The starting design is a helical minibinder of 67 residues, set against a thioredoxin-dependent peroxiredoxin from Planctomycetota. Its first helix makes most of the interface, and its second touches at one edge. Structures and outcomes alike come from a prediction model, not from an assay.

Target sequence: MIEPGEKAPAFSLKDQNGRLRRLSEFRGQLVVIYFYPEDDTPLCTTQACQFRDVTPELKKLGAVVLGISPQGVESKKAFAEKFELPFPVLADEKMTEKGPAVSVAYGAWGEKNMYGKIVRSMLRTTYLIGADGKVVRRWDRVKTPGHGEKVLGAVKAARD

Starting design: DEEEEEELKEKFLSIIDDLPYLFRSMSYKEQIKFLKGLEKDVKKHPNLKEVRKALKKLIDAFEKANQ

In silico complex, binder last:
Amino acid sequence: MIEPGEKAPAFSLKDQNGRLRRLSEFRGQLVVIYFYPEDDTPLCTTQACQFRDVTPELKKLGAVVLGISPQGVESKKAFAEKFELPFPVLADEKMTEKGPAVSVAYGAWGEKNMYGKIVRSMLRTTYLIGADGKVVRRWDRVKTPGHGEKVLGAVKAARD
Amino acid sequence: DEEEEEELKEKFLSIIDDLPYLFRSMSYKEQIKFLKGLEKDVKKHPNLKEVRKALKKLIDAFEKANQ
């Protein structure tokens, strides 16, 4: 896990349009990165729609949203089109021995107890990254009710 | 209460979100057994209709695919 005050790990990942997106391209802006398990599943859709709904206000505050999950570009395209997502959803599809490369680097990949079974999957994690590329705040094991508004509140506070 | 129901809904839907990762090491027979066990537990909470419908749809699809 990356702690507040530390540099956020760099990445270069394709978005839903097949274009490479790098964290460094967003210097000067606040960056919300949220890690989610699987495109077009109930809670992942809920979370994406929450961020969609607050995107106009986040944009006015100088903040961008990036969603990251292991599925590839075609899955991202279908997901973003279906739910009209106005922000990049990025394909962390390079699988290492430890898991998806960027998700592992952010500490968002690990073991979960799923109804008595241990699985390795995405730990639902959200980062707020400052304009200087350092972590401002992290939410661990995120529960989706109210999460978009909670993150919006943190962005407002970070601008002050 | 409504907060308790929201927490249970989140718990069960979180399991559904992770099924691709869980099922990776399971046979179809094991997957169906797992889903039916989950459906049984969700039925204990009659206000979680949305979760029950999602699970029934998944179970029907898996049984049909295994025909």

On the binder's first helix, E10 hydrogen-bonds to the target's T144, and L13 rests on the target's P42 and L43. The binder's D17 hydrogen-bonds to T41 and the backbone of L43 and C44 on the target, and forms a salt bridge with its R124. Further along, the binder's D18, Y21 and L22 meet target strands carrying W109, K112, M114, K117 and V119. From the second helix, F34, L38 and D41 gather around the target's Y115. Every substitution is made in the binder, and each mutant is built on and compared with the incumbent, the best design so far.

L22F is predicted to be a neutral change. Leucine lies against the target's K117 and V119, and phenylalanine keeps these partners while reaching M114 as well. The site appears to have room for a larger hydrophobic group without rewarding it. The starting design remains the incumbent.

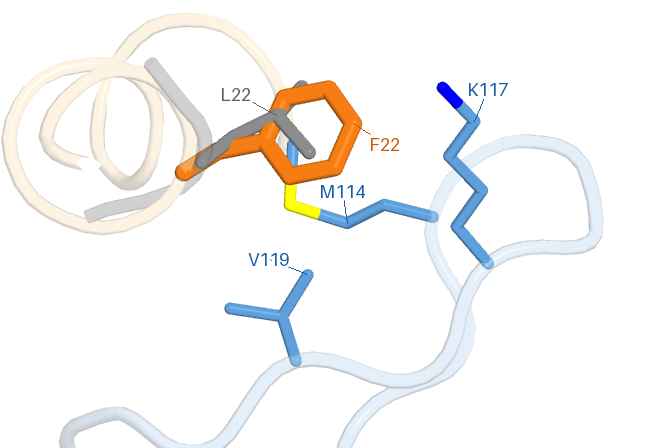
L22F beside the target's M114, K117 and V119, with the old side chain in gray, the new one in orange and target residues in blue. Dashes in these pictures mark polar contacts in a single prediction; the description keeps to bonds found in a majority of the models.

What S14E and L22I do together is strengthen predicted binding. Serine 14 only grazes the target, whereas the longer, negatively charged glutamate lies against its L43 and forms a salt bridge with its K143. Isoleucine 22 keeps the target's V119 and trades K117 for M114. Elsewhere, the binder's R24 pairs with the target's E38, while Y21 gives up its hydrogen bonds to that residue and to the P37 backbone. The new charge pairs are a plausible source of the gain, though neither substitution is isolated here. Both are carried forward in the new incumbent.

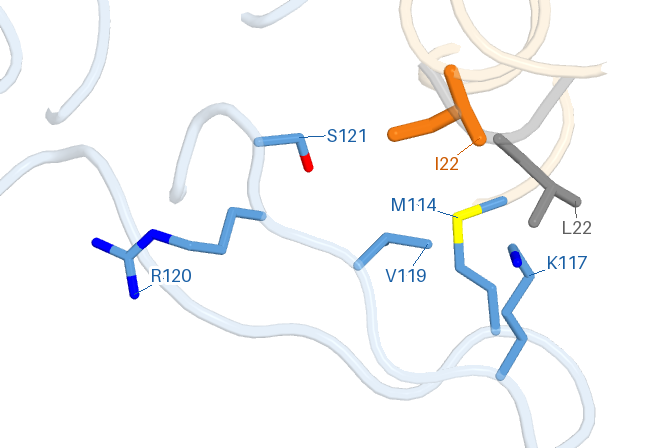
L22I with the target's M114, K117, V119 and S121.

With F34P and L38H, predicted binding deteriorates sharply against the incumbent. The original residues both lean on the target's Y115, with F34 also touching M114, but the mutant cannot be placed reliably. Proline removes a backbone hydrogen-bond donor from the second helix, and histidine brings polarity to a hydrophobic contact. Either could be responsible, and neither is kept.

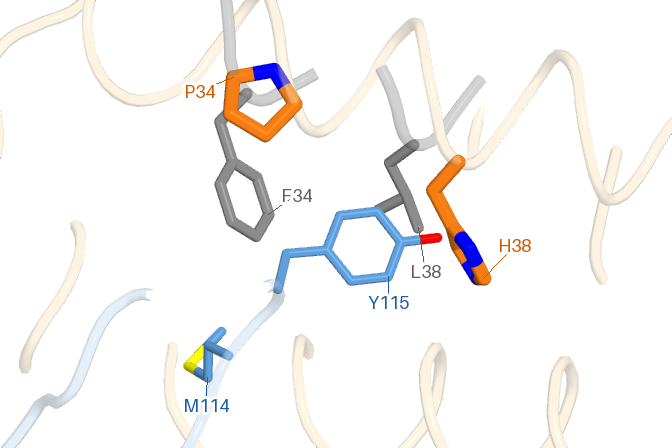
F34P and L38H, laid onto the earlier design's pose, near the target's M114 and Y115.

The mutant carrying P20K and D41I is modelled as a worse binder than the incumbent. Lysine 20 forms a salt bridge with the target's E38, but the binder's R24 loses its own, so one charge pair merely replaces another. Isoleucine 41 still touches the target's Y115 but cannot hydrogen-bond to it as aspartate does. That lost bond may contribute, although the two effects cannot be separated. The pair is dropped.

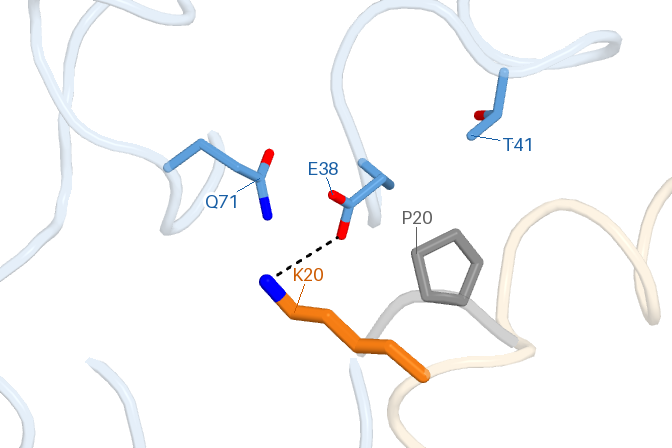
P20K with the target's E38, T41 and Q71.

For F34I, the prediction is a large enhancement of binding. Phenylalanine sits against the target's M114 and Y115, while the smaller isoleucine only brushes these and K117. Meanwhile the binder's Y21 gains the target's P70, and the target's S121 passes from Y21 to I22; the binder's I15 and I16 lose their contacts with the target's Y115 and P42, respectively. The contacts alone do not account for so large a gain, but removing the ring may let the helices settle more comfortably. The incumbent now carries S14E, L22I and F34I.

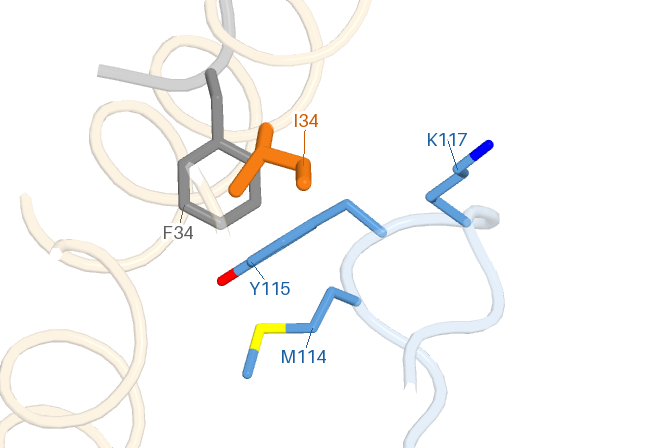
F34I with the target's M114, Y115 and K117.

According to the model, I22V with G37N greatly decreases binding. Isoleucine 22 spans the target's M114, V119 and S121, of which the shorter valine keeps only M114. Asparagine 37 presses on the target's Y115, which glycine scarcely reaches. At the far end of the interface, the binder's E10 loses contact with the target's L43, K143 and T144 backbone. This suggests that the binder sits differently, through either substitution or both, and the incumbent stands.

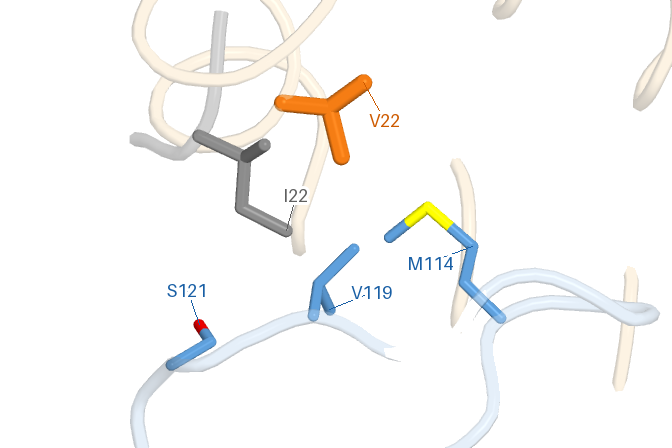
I22V with the target's M114, V119 and S121.

P20A with I22V is, by prediction, a neutral change. Alanine touches the target's E38 just as proline does. Valine 22 this time keeps only the target's V119, and the binder's L19 takes over from I15 against M114. A neighbor may be making up for the shorter side chain, or alanine may suit the helix better than proline. With no net gain, neither substitution is adopted.

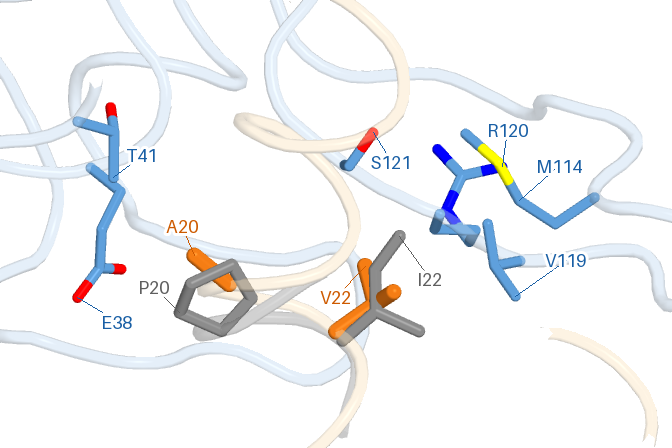
I22V and P20A with the target's E38, T41, M114 and V119.

What L19A does is weaken predicted binding severely. Leucine 19 makes only glancing contact with the target's M114, and alanine makes no lasting contact, so little is lost directly. Yet the binder's E10 no longer rests on the target's K143 and T144, and E14 loses its salt bridge to K143. The leucine probably supports the fold or the placement of the first helix, and it is retained.

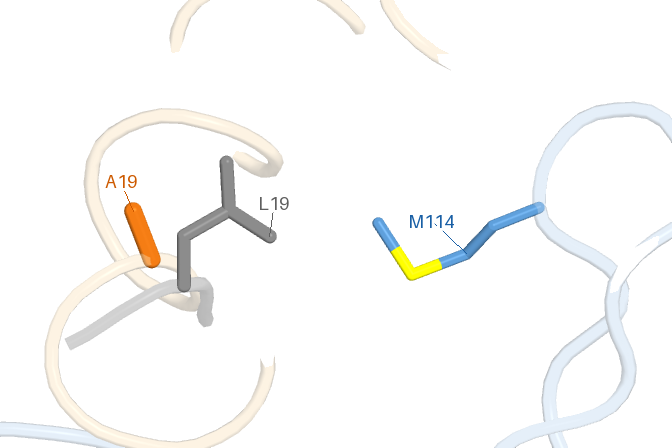
L19A near the target's M114.

With E14V, predicted binding falls far below that of the incumbent. Glutamate lies along the target's L43 and pairs with its K143, whereas the valine mutant has no dependable modelled position. Valine is short, uncharged and less suited to a helix. The result supports a real role for E14, which stays, without showing which of these properties matters most.

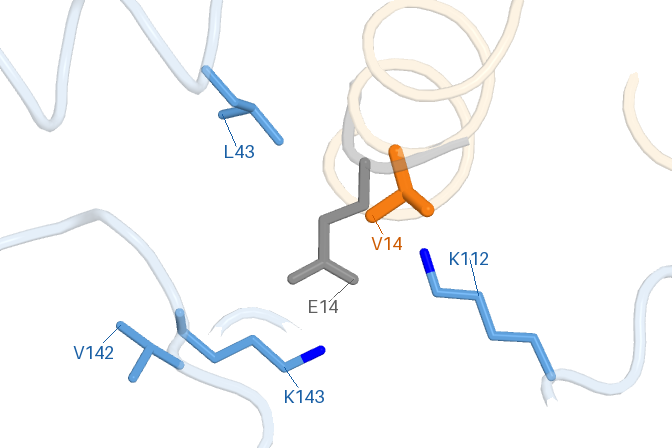
E14V with the target's L43, K112, V142 and K143.

The E39Q mutant is expected to bind as well as the incumbent. Neither glutamate nor glutamine makes lasting contact with the target from this position on the second helix. Removing a charge away from the interface seems to matter little, and the substitution is not kept.

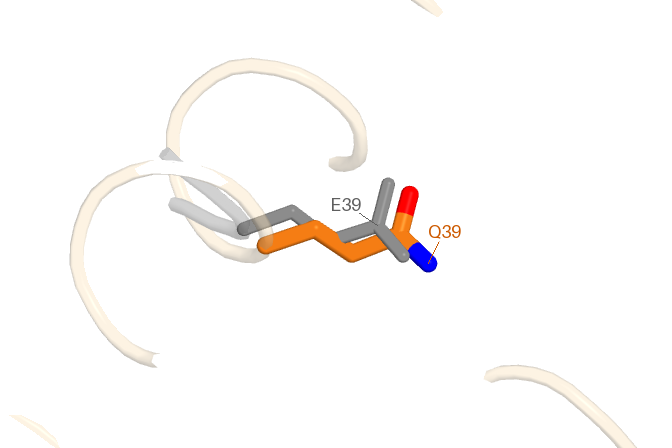
E39Q, with no target residue close enough to be drawn.

For K33R, the prediction is no appreciable effect on binding. Lysine only skims the target's Y115, and arginine has no persistent partner. The positive charge is preserved and the lost contact is marginal, which probably explains the indifference. The incumbent is unchanged.

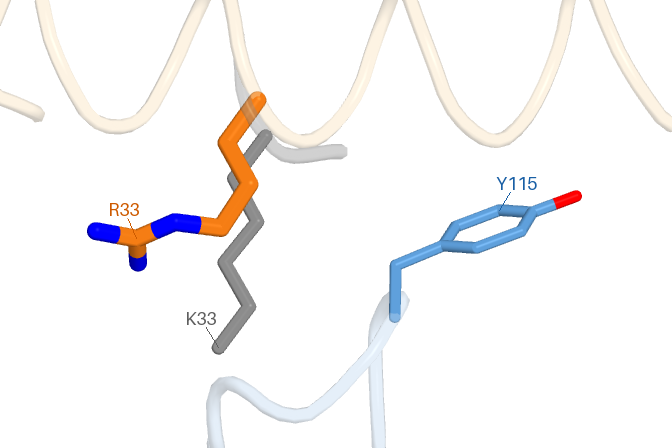
K33R near the target's Y115.

According to the model, L13E with M26L decreases binding by a wide margin. Glutamate 13 still meets the target's P42 and L43, but it sets a charge against nonpolar side chains that suit leucine well. In the binder's loop, residue 26 moves from the target's K117 to V119. The binder's E10 also slips from the target's L43, K143 and T144 backbone. The misplaced charge is the likelier cause, though it is not isolated, and both substitutions are discarded.

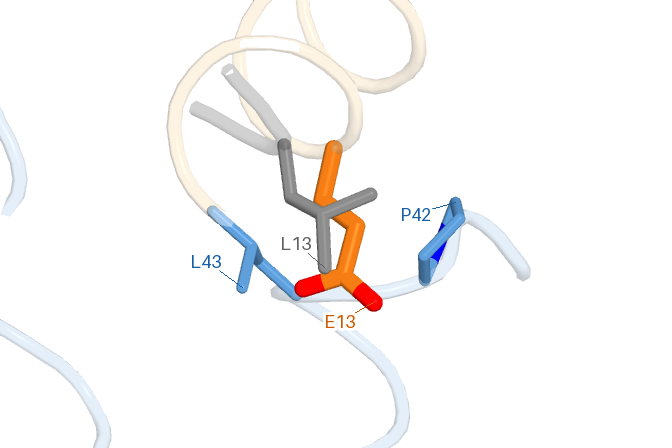
L13E with the target's P42 and L43.

E10Y is predicted to make a much worse binder. Glutamate hydrogen-bonds to both the backbone and the side chain of the target's T144. Tyrosine keeps the backbone bond and the contacts with L43 and K143, and reaches P145, but loses the threonine side chain. Farther away, the binder's D41 no longer rests on the target's Y115. A bulky, neutral ring seems a poor stand-in for a carboxylate beside this threonine and lysine, so E10 stays.

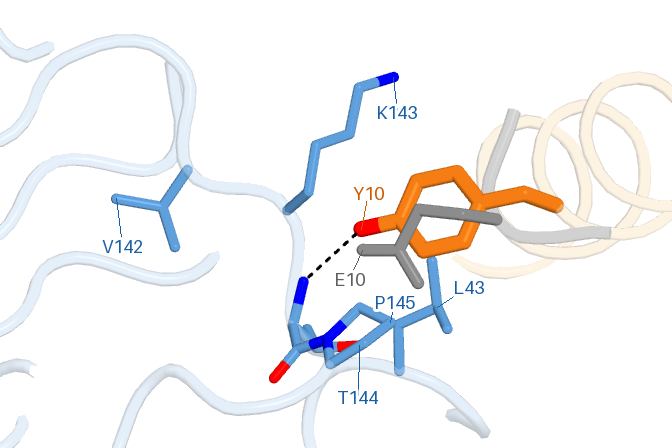
E10Y with the target's L43, K143, T144 and P145.

What I22V does on its own is reduce predicted binding steeply. Isoleucine lies across the target's M114, V119 and S121, but with one carbon fewer the model finds no trustworthy arrangement of the complex. The missing methyl group may help to seat this end of the helix. Because the same substitution is tolerated alongside P20A, however, its cost appears to depend on context. Isoleucine is retained.

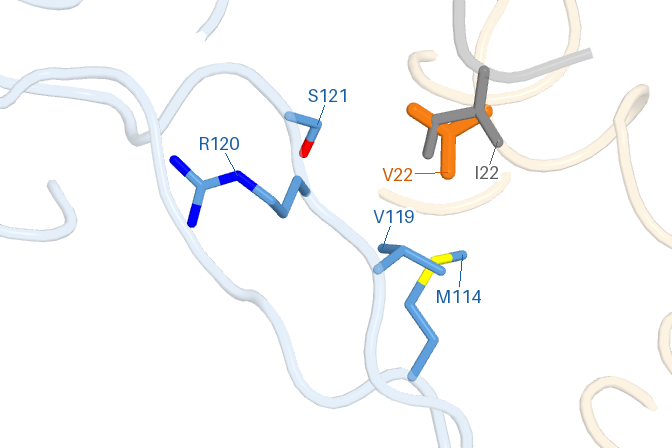
I22V with the target's M114, V119, R120 and S121.

With D17Y, predicted binding declines drastically from that of the incumbent. Aspartate hydrogen-bonds to the target's T41 and to the backbone of L43 and C44, at the start of a helix, while pairing with R124. Exposed backbone amides and a nearby arginine make a natural site for a small anion. Tyrosine offers neither the size nor the charge, which may be why the mutant has no reliable placement. It is set aside.

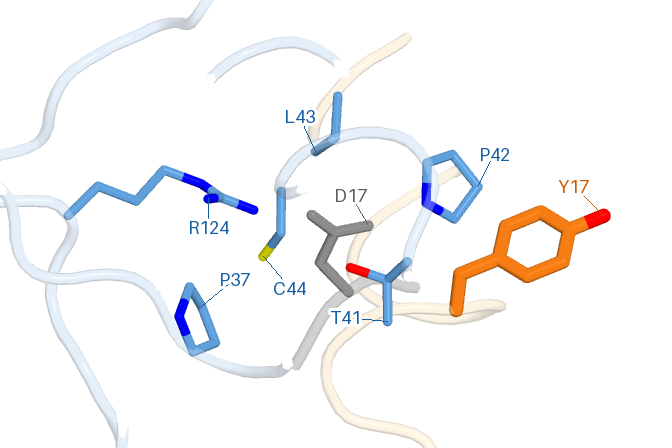
D17Y with the target's T41, P42, L43, C44 and R124.

The mutant carrying Y21L and E30K is modelled as a far worse binder than the incumbent. Tyrosine 21 rests on the rings of the target's P70 and W109, while leucine reaches only S121. At position 30, a salt bridge with the target's K117 gives way to a meeting of like charges. The binder's E10 also loses its hydrogen bonds to the target's T144. Either substitution could plausibly do harm, and neither is carried forward.

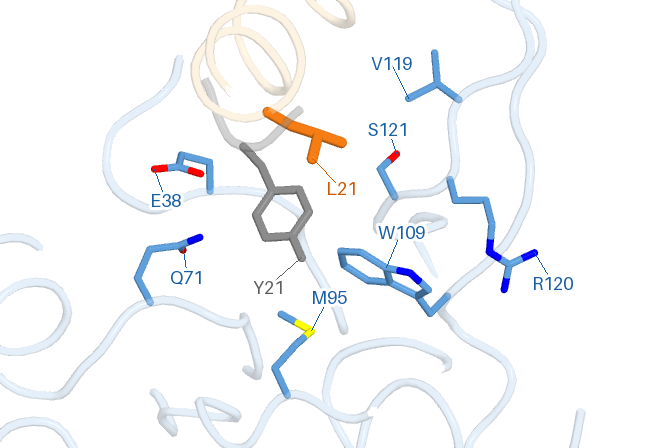
Y21L with the target's E38, Q71, W109 and S121.

For I22V with A61G, the prediction is essentially unchanged binding. Valine 22 holds only the target's V119, and the binder's I15 leaves the target's M114 while I16 gains P42. Residue 61, in the third helix, has no lasting target contact as either alanine or glycine. The contacts do not explain why this pair fares so much better than I22V alone, which argues for caution in reading that steep loss. The incumbent holds.

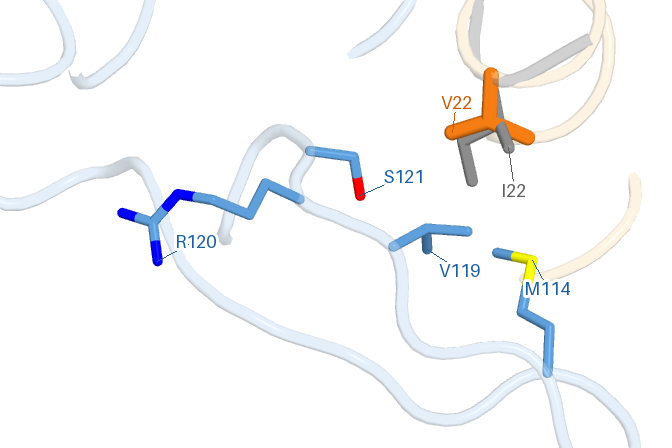
I22V beside the target's M114, V119 and S121.

According to the model, I15T with I22V decreases binding. Isoleucine 15 lies against the target's M114, a contact that the smaller, polar threonine does not sustain. Valine 22 keeps the target's M114 and V119 but loses S121. Thinner hydrophobic cover is a possible cause, though the variable behavior of valine 22 leaves the share of I15T unknown. Both isoleucines stay.

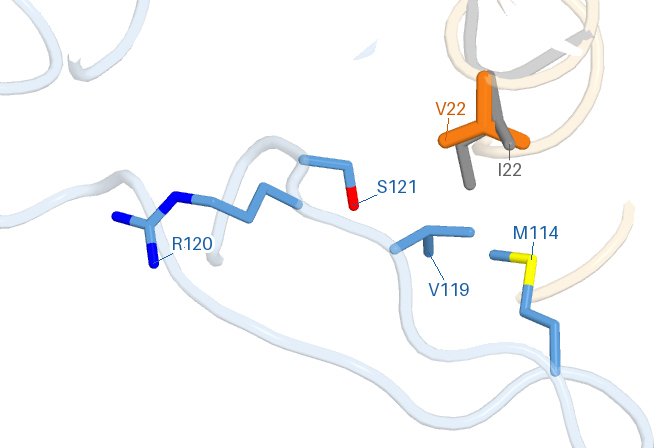
I22V near the target's M114, V119, R120 and S121.

D17F with R24G is predicted to be a much worse binder. Phenylalanine 17 touches the target's T41 and P42 but supplies none of aspartate's hydrogen bonds or its salt bridge to R124. Glycine 24 gives up the pairing with the target's E38. The binder shifts, and its E14 exchanges the target's K143 for K112. The loss agrees with that of D17Y, although R24G may contribute, and the pair is rejected.

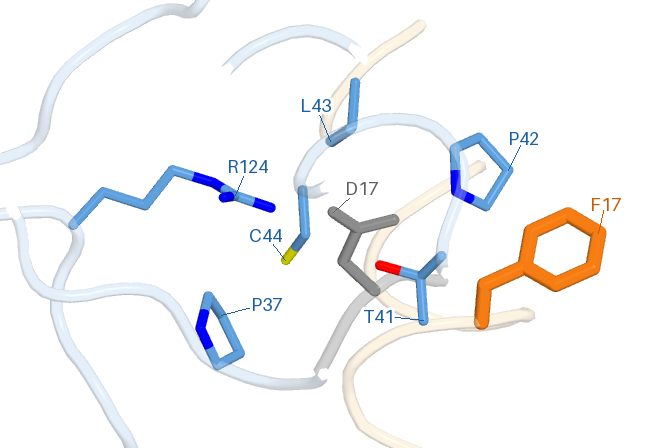
D17F with the target's T41, P42, L43, C44 and R124.

The best design overall carries S14E, L22I and F34I. It is predicted to bind far better than the starting design, with a confidently modelled interface.

Final design: DEEEEEELKEKFLEIIDDLPYIFRSMSYKEQIKILKGLEKDVKKHPNLKEVRKALKKLIDAFEKANQ

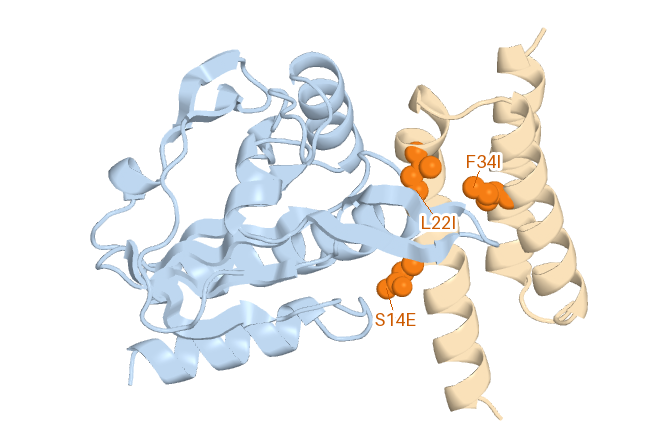
The whole final complex, with the target in pale blue, the binder in pale orange and the side chains that differ from the start as orange spheres.

The predictions favor a first helix that presents well-placed carboxylates. Binder position 17 wants a small acidic side chain for the target's T41, R124 and the backbone of L43 and C44. Positions 10 and 14 want glutamates, for the target's T144 and K143, respectively. The binder's D18, R24 and E30 add charge pairs with the target's K112, E38 and K117, though none is tested alone.

Among these polar contacts, the favored design places hydrophobic side chains: leucine 13 on the target's P42 and L43, isoleucines 15 and 22 around M114 and V119, and tyrosine 21 against P70 and W109. Leucine 19 appears to matter despite its slight contact. On the second helix, the predictions prefer isoleucine to phenylalanine at position 34, with the binder's L38 and D41 left against the target's Y115, while conservative changes at 33 and 39 make little difference.

The changes the predictions most clearly disfavor are aromatic rings at binder positions 10 and 17, valine at 14 and alanine at 19. Valine at 22 gives erratic results and never a gain. On the weaker evidence of paired substitutions, it also seems best to avoid a charge at 13, a lysine at 30 facing the target's K117, and a proline within the second helix.